# A minibinder against holo-[acyl-carrier-protein] synthase

The starting design is a 70-residue helical minibinder that lays its third helix against a largely helical face of holo-[acyl-carrier-protein] synthase from Bermanella.

Target sequence: MTFNLNELASEGANDLVETLPNKLKNSIHGIGTDIASVERMKLAIDRSGKAFLDRVFSKVEQQYANDSEIPFQRFAACWAMKEAAVKALGTGFRYNISFQDLELIKNEHGQPSINARGKFRELMDEKELTQCFVSISHDASYAIATVLIL

Starting binder sequence: MEEAIKAFRKFVKEQLEDKGQDDEEVLEKLVEIYRKGLEKGEEPEDVFFELKSFIRADGDLRDVVKEFQQ

Predicted complex (target, then binder):
């Protein structure tokens, strides 16, 4: 907190003061993070198989995970993204938001990106939110995802 | 064991309320499924994680009961 918008205005940027409130109104809605256990993910998939996979993950996400020598790390990353996203929106998995409303995809540069759809997308639209950004890291034991919505 | 079951019961009750499904029979059946998992020696957090995932995914918690009673 080394910067104060009133100090910026008081330094003589008269037209800047009139535009800053609109930029602040279009700022970050929320941020969420989640840590998912790779071993716990493996246990759930081992126990419930297709019933669990089809409820939580899209076919795209399942193919992505299964195209790897580390499928459970990829599944854990997808899970962490979904949990982080609903935290960032501020809803959790309430209001009929589904795991399938959030799909982890790769953009043209191979970077993780979120395909928001269904009820999650509808709530974003109602709040005039247009973007989800995600960052993911993982190792053998855990995946972490952070999601920013604006 | 009883503390873990109490926490799970609270979670399911909140989920039923959120989904508009005030059904004591479904609540008790899900709690029993959880209890049986713990009685088999499974870790409370692992059973909770699995059941929580189904409960959050399904709009009608009777479908979760059917899945775990087969």
């Amino acid at each position: 907190m080394t910067f104060n918008l009133n100090e910026l205005a008081s330094e003589g940027a008269n037209d800047l003061v009139e535009t800053l409130p609109n930029k602040l109104k279009n700022s970050i809605h929320g941020i969420g993070t989640d840590i998912a256990s790779v071993e716990r993910m493996k246990l759930a998939i081992d126990r419930s198989g297709k019933a669990f996979l089809d409820r939580v993950f899209s076919k795209v996400e399942q193919q992505y995970a299964n195209d790897s020598e580390i499928p459970f790390q990829r599944f854990a990353a997808c899970w962490a993204m979904k949990e982080a996203a609903v935290k960032a929106l501020g809803t959790g998995f309430r209001y009929n938001i589904s795991f399938q409303d959030l799909e982890l995809i790769k953009n043209e540069h191979g970077q993780p990106s979120i395909n928001a759809r269904g009820k999650f997308r509808e709530l974003m639209d109602e709040k005039e939110l247009t973007q989800c950004f995600v960052s993911i890291s993982h190792d053998a034991s855990y995946a972490i995802a952070t999601v920013l919505i604006l | 064991m009883e503390e873990a079951i109490k926490a799970f019961r609270k979670f399911v009750k909140e989920q039923l309320e959120d989904k508009g499904q005030d059904d004591e029979e479904v609540l008790e059946k899900l709690v029993e499924i959880y209890r049986k998992g713990l009685e088999k020696g499974e870790e409370p957090e692992d059973v909770f994680f699995e059941l929580k995932s189904f409960i959050r995914a399904d709009g009608d918690l009777r479908d979760v009961v059917k899945e775990f009673q087969q």

In the middle of that helix, binder F49, S53 and F54 cover a hydrophobic patch around target M41, F52 and W79. Binder R56 lies against target F93 and F99 and pairs with target E83. Around them, acidic binder residues form salt bridges to target arginines: D18 to R94, D46 to R40, E42 and E50 to R47, and D58 and E67 to R55. However plausible they look, all structures and binding effects here are computed, not measured.

Each variant is built on the incumbent, the best design so far, and judged against it. Mutations always refer to the binder.

## The acidic rim and the face of helix 3

Variant E50Q/D58G/E67K is predicted to behave as a severely compromised binder. It cannot be placed reliably on the target. The mutations remove one salt-bridge partner of target R47 and both partners of target R55, and put a positive charge near the latter. Lost charge complementarity is a likely cause, though the three effects cannot be separated.

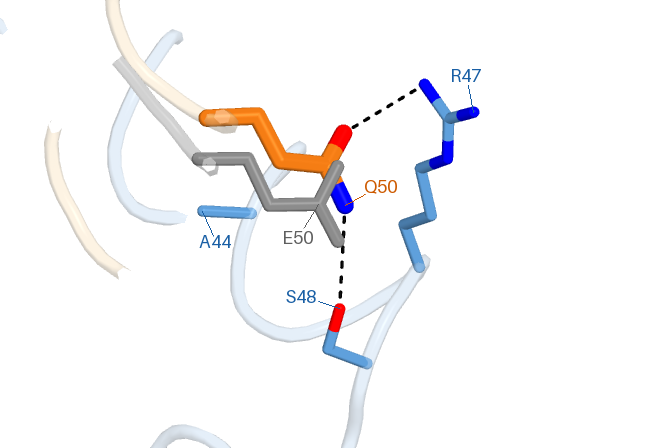
E50Q beside target A44, R47 and S48, with the old side chain in gray, the new one in orange and target residues in blue. The close-ups each come from a single predicted structure, whose polar contacts are dashed; some don't hold up in repeat predictions, and the text doesn't count them.

If E42L is made, the binder is expected to bind far worse. Binder E42 reaches from a loop to lie against target R47 and pair with its charge, whereas the leucine variant finds no convincing binding mode. The site may need a polar tip to meet the guanidinium group.

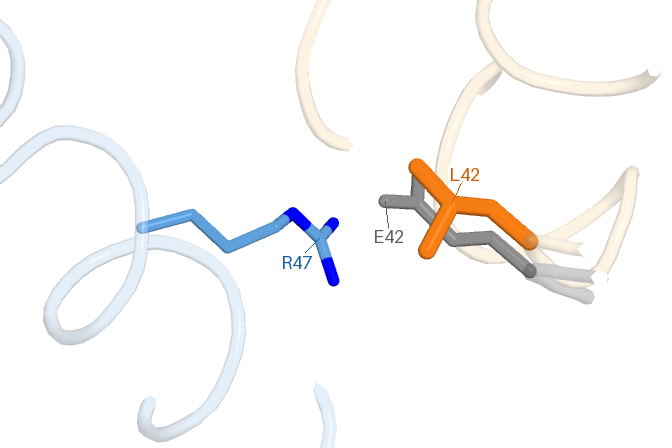
E42L beside target R47.

Per the model, D18W/F49K/F54R probably lowers affinity sharply. Binder D18 gives up its salt bridge to target R94, both central phenylalanines become cations, and no dependable complex emerges. Positive charges presumably sit badly on a hydrophobic patch ringed with arginines, although the tryptophan may share the blame.

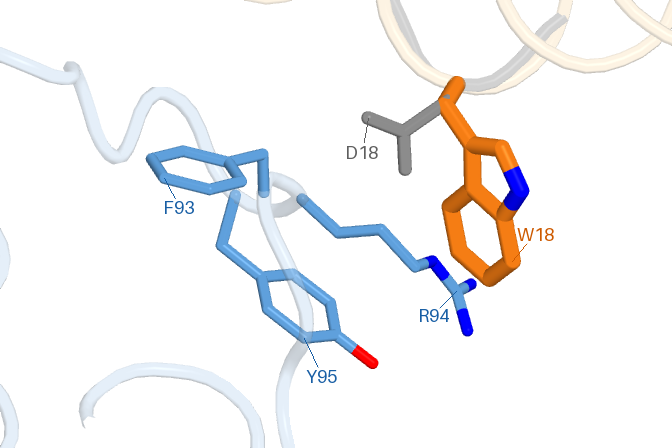
D18W laid onto the earlier design's pose, with target F93, R94 and Y95.

Variant A57M comes out of the calculation as a much poorer binder. The alanine's methyl group rests against target R55; with methionine, the binder's position becomes uncertain. A longer side chain may crowd an arginine that binder F54, D58 and E67 also contact.

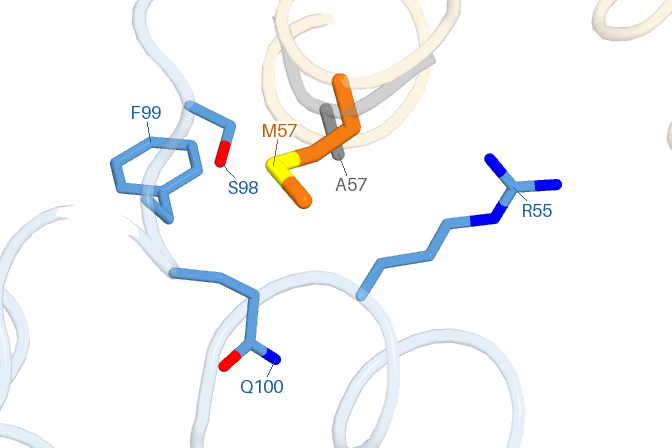
A57M with target R55, S98, F99 and Q100.

## The flanks of helix 3

With G59K, the binder is predicted to bind better, and this variant becomes the incumbent. Neither glycine nor lysine at this loop position keeps a steady contact with the target, so the contacts do not explain the gain.

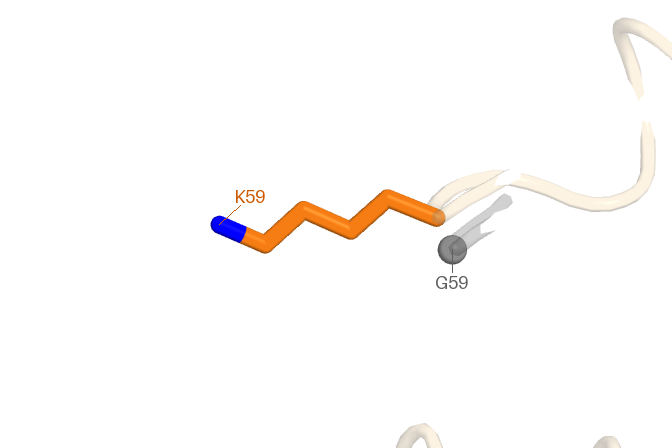
G59K, with no target residue near enough to draw.

The model suggests that E45L/E50D/D58N greatly reduces affinity. Binder E45 only grazes target R40, but E50 pairs with target R47 and hydrogen-bonds to target S48, while D58 pairs with target R55. The variant has no well-defined placement. Shortening one engaged acid and neutralizing another could account for that, though no mutation is isolated.

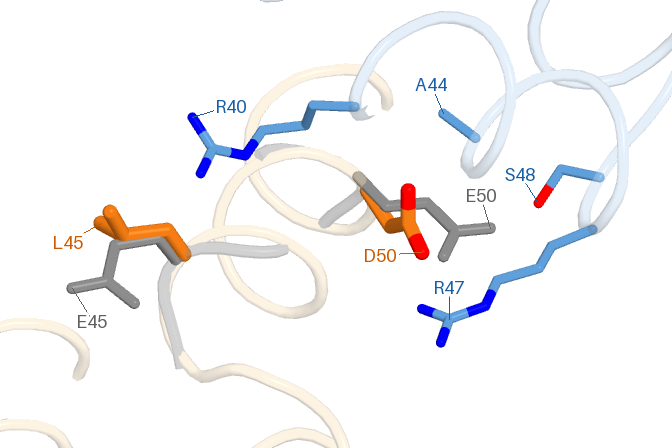
E50D and E45L laid onto the earlier design's pose, with target R40, A44, R47 and S48.

Variant E42D is modelled as a far weaker binder. Aspartate keeps the charge but is one methylene shorter, and the packing and salt bridge with target R47 dwindle to a glancing touch. Charge without reach appears to be insufficient here.

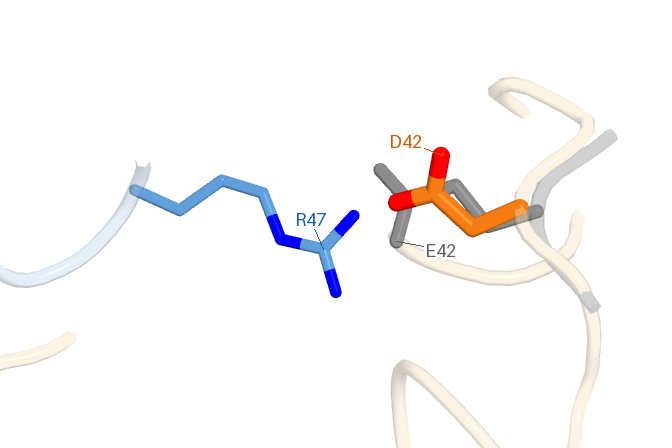
E42D beside target R47.

If G37A is made, the binder is expected to bind about equally well, so the incumbent stays. Neither residue at this helix 2 position holds a target contact. Binder E42 stops packing against target R47, apparently at little cost.

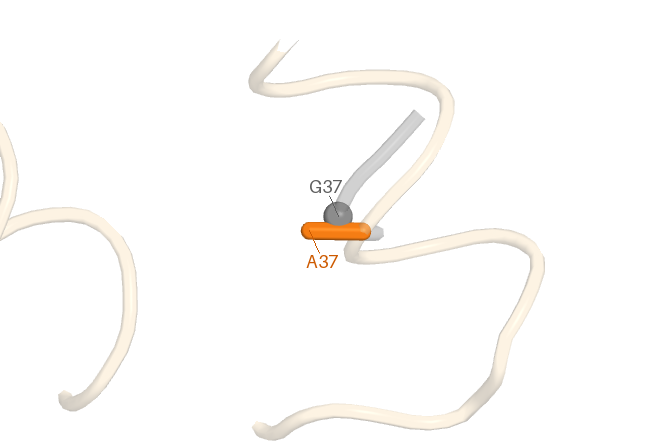
G37A, with no target residue near enough to draw.

Per the model, E42Q/V47S/R56Y probably boosts affinity, and all three mutations join G59K in the incumbent. Binder Q42 still lies against target R47 without the salt bridge, and binder S47 brushes that arginine where valine had no steady contact. Binder Y56 gives up the bridge to target E83 but stays against target F93 and F99, plausible partners for an aromatic ring. No single mutation can take the credit. Read alongside leucine and aspartate, however, glutamine suggests that position 42 needs length and polarity more than charge.

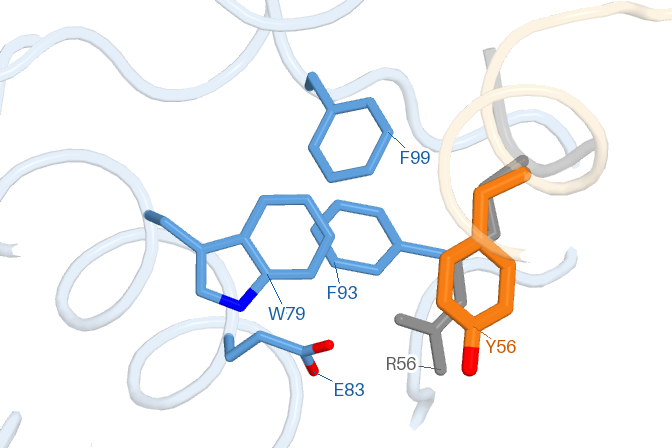
R56Y with target W79, E83, F93 and F99.

## The hydrophobic patch and its edge

Variant F49H/F54M/Y56A is predicted to be a badly compromised binder. In the incumbent, F49 contacts target R40, M41, A44, F52 and W79; F54 contacts target S48, A51, F52 and R55; and Y56 covers target F93 and F99. With a more polar ring, a flexible chain and a methyl group in their places, no reliable arrangement is found. The combined loss of hydrophobic packing is the likely reason.

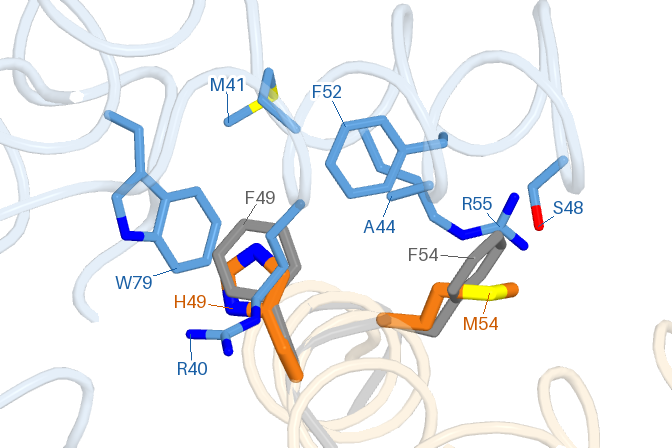
F49H and F54M laid onto the earlier design's pose, with target R40, M41, A44, S48, F52, R55 and W79.

If S53F is made, the binder is expected to hold the target far less well. The small serine fits against target F52 and W79, while the phenylalanine variant cannot be confidently positioned. Aromatic neighbours might seem to invite another ring, but there is probably no room for one.

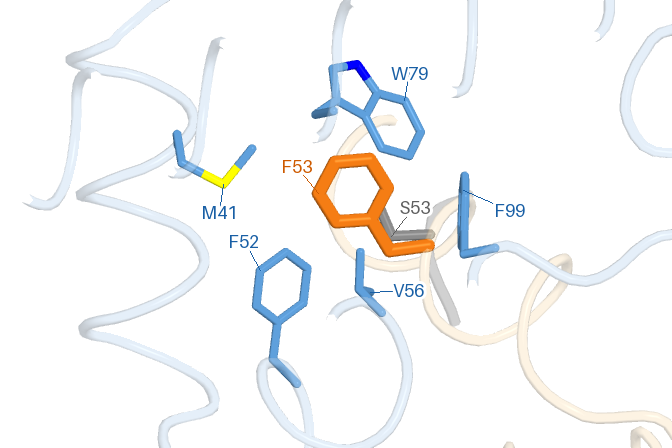
S53F with target M41, F52, V56, W79 and F99.

According to the model, E45Q probably leaves affinity about where it is, and it is not carried forward. Glutamate and glutamine both just skim target R40, so this charge seems to contribute little.

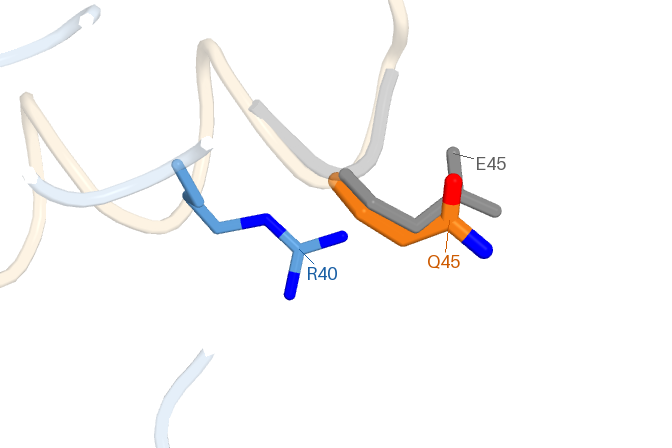
E45Q beside target R40.

Variant F49Y is computed to be a much weaker binder. Tyrosine keeps the contacts with target R40, M41, A44 and W79 but loses target F52. Elsewhere, binder A57 loses its packing against target F99, while binder K52 gains contact with target W79 and a salt bridge to target E83. The added hydroxyl may fit poorly in this largely nonpolar site and shift the helix, at a cost the new contacts do not repay.

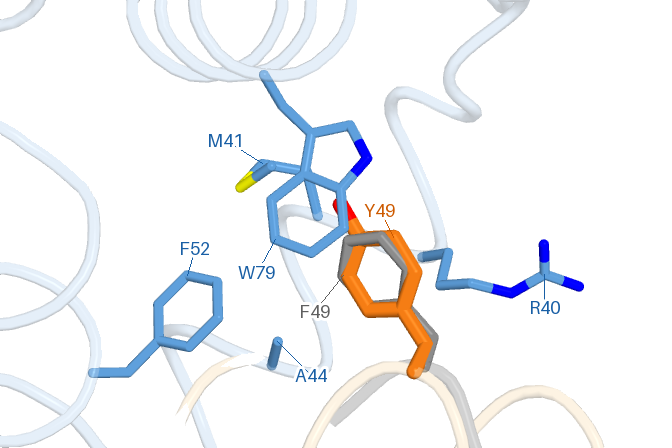
F49Y with target R40, M41, A44, F52 and W79.

With S47V/S53L/F54Y, binding is predicted to be far worse. These mutations restore the starting valine, put a larger side chain against target F52 and W79, and add a hydroxyl to the ring beside target A51 and R55. No trustworthy complex results. Crowding by leucine would agree with S53F, but the other two mutations may contribute.

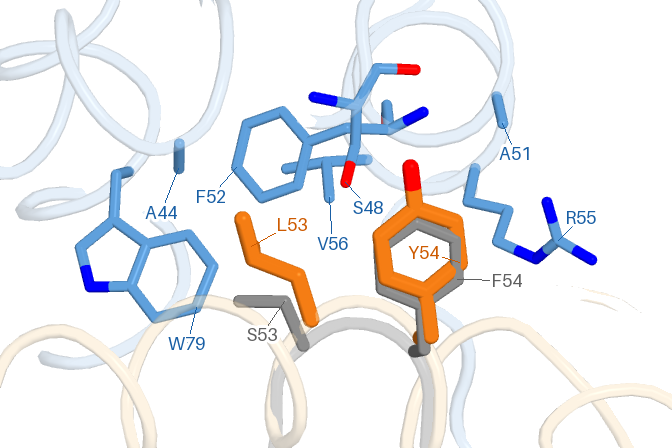
F54Y and S53L laid onto the earlier design's pose, with target A44, S48, A51, F52, R55, V56 and W79.

Per the model, S53A probably raises affinity, and it enters the incumbent. Alanine touches target F52 and W79 just as serine does, so the partners are unchanged. The gain plausibly comes from staying small while shedding a hydroxyl that is costly to bury against aromatic rings.

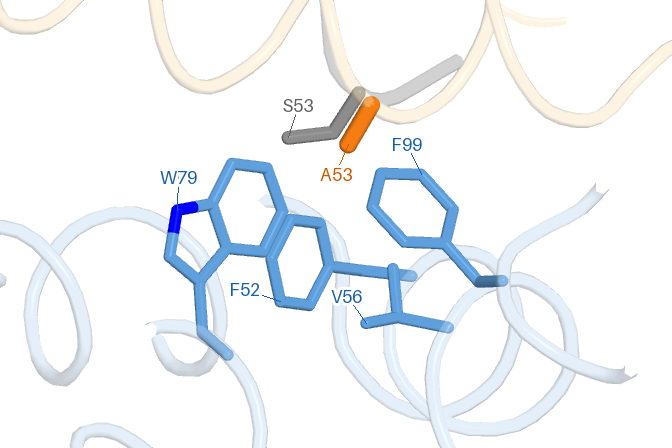
S53A with target F52, V56, W79 and F99.

Variant A53I is predicted to behave as a far poorer binder. Isoleucine keeps target F52 and W79 and also reaches target F99, but binder F49 loses contact with target F52, as it does in F49Y. The branched side chain may prop the helix away from the patch, gaining a contact at its neighbour's expense.

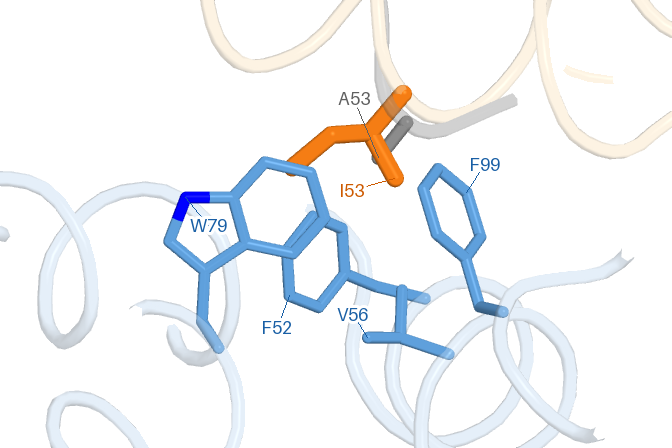
A53I with target F52, V56, W79 and F99.

## The interface as a whole

The best design carries E42Q, V47S, S53A, R56Y and G59K. It is predicted to bind far better than the starting design, and its interface is modelled with confidence.

Final binder sequence: MEEAIKAFRKFVKEQLEDKGQDDEEVLEKLVEIYRKGLEKGQEPEDSFFELKAFIYADKDLRDVVKEFQQ

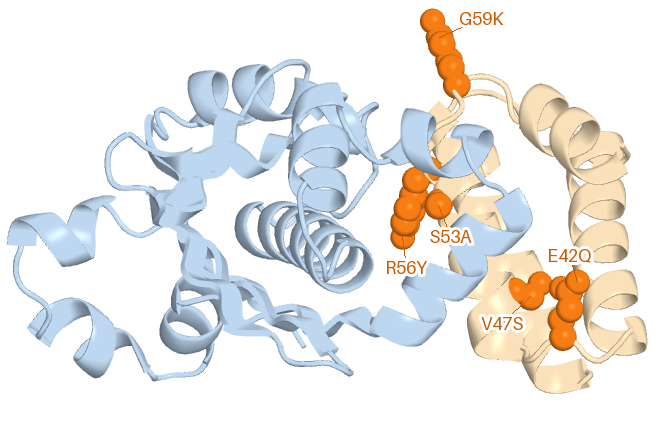
The whole final complex, with the target in pale blue, the binder in pale orange and side chains that differ from the start as orange spheres.

The predictions favor a binder whose third helix fits closely over target F52 and W79, with phenylalanines at binder positions 49 and 54 and alanines at 53 and 57. Tyrosine at binder position 56 suits target F93 and F99, though its benefit is seen only together with E42Q and V47S. Lysine at binder position 59 is favored for reasons the contacts do not reveal.

Around that core, the favored design meets the target's arginines with acids: binder D46 at R40, E50 at R47 and D58 at R55. Binder D18 lies against target R94 and hydrogen-bonds to the backbone of target Y95. Binder position 42 appears to need a polar side chain long enough to reach target R47, either glutamate or glutamine. In the binder, the predictions argue against bulk at 53 or 57, even an added hydroxyl at 49, a shorter or nonpolar residue at 42, and removing several rim acids or core aromatics at once.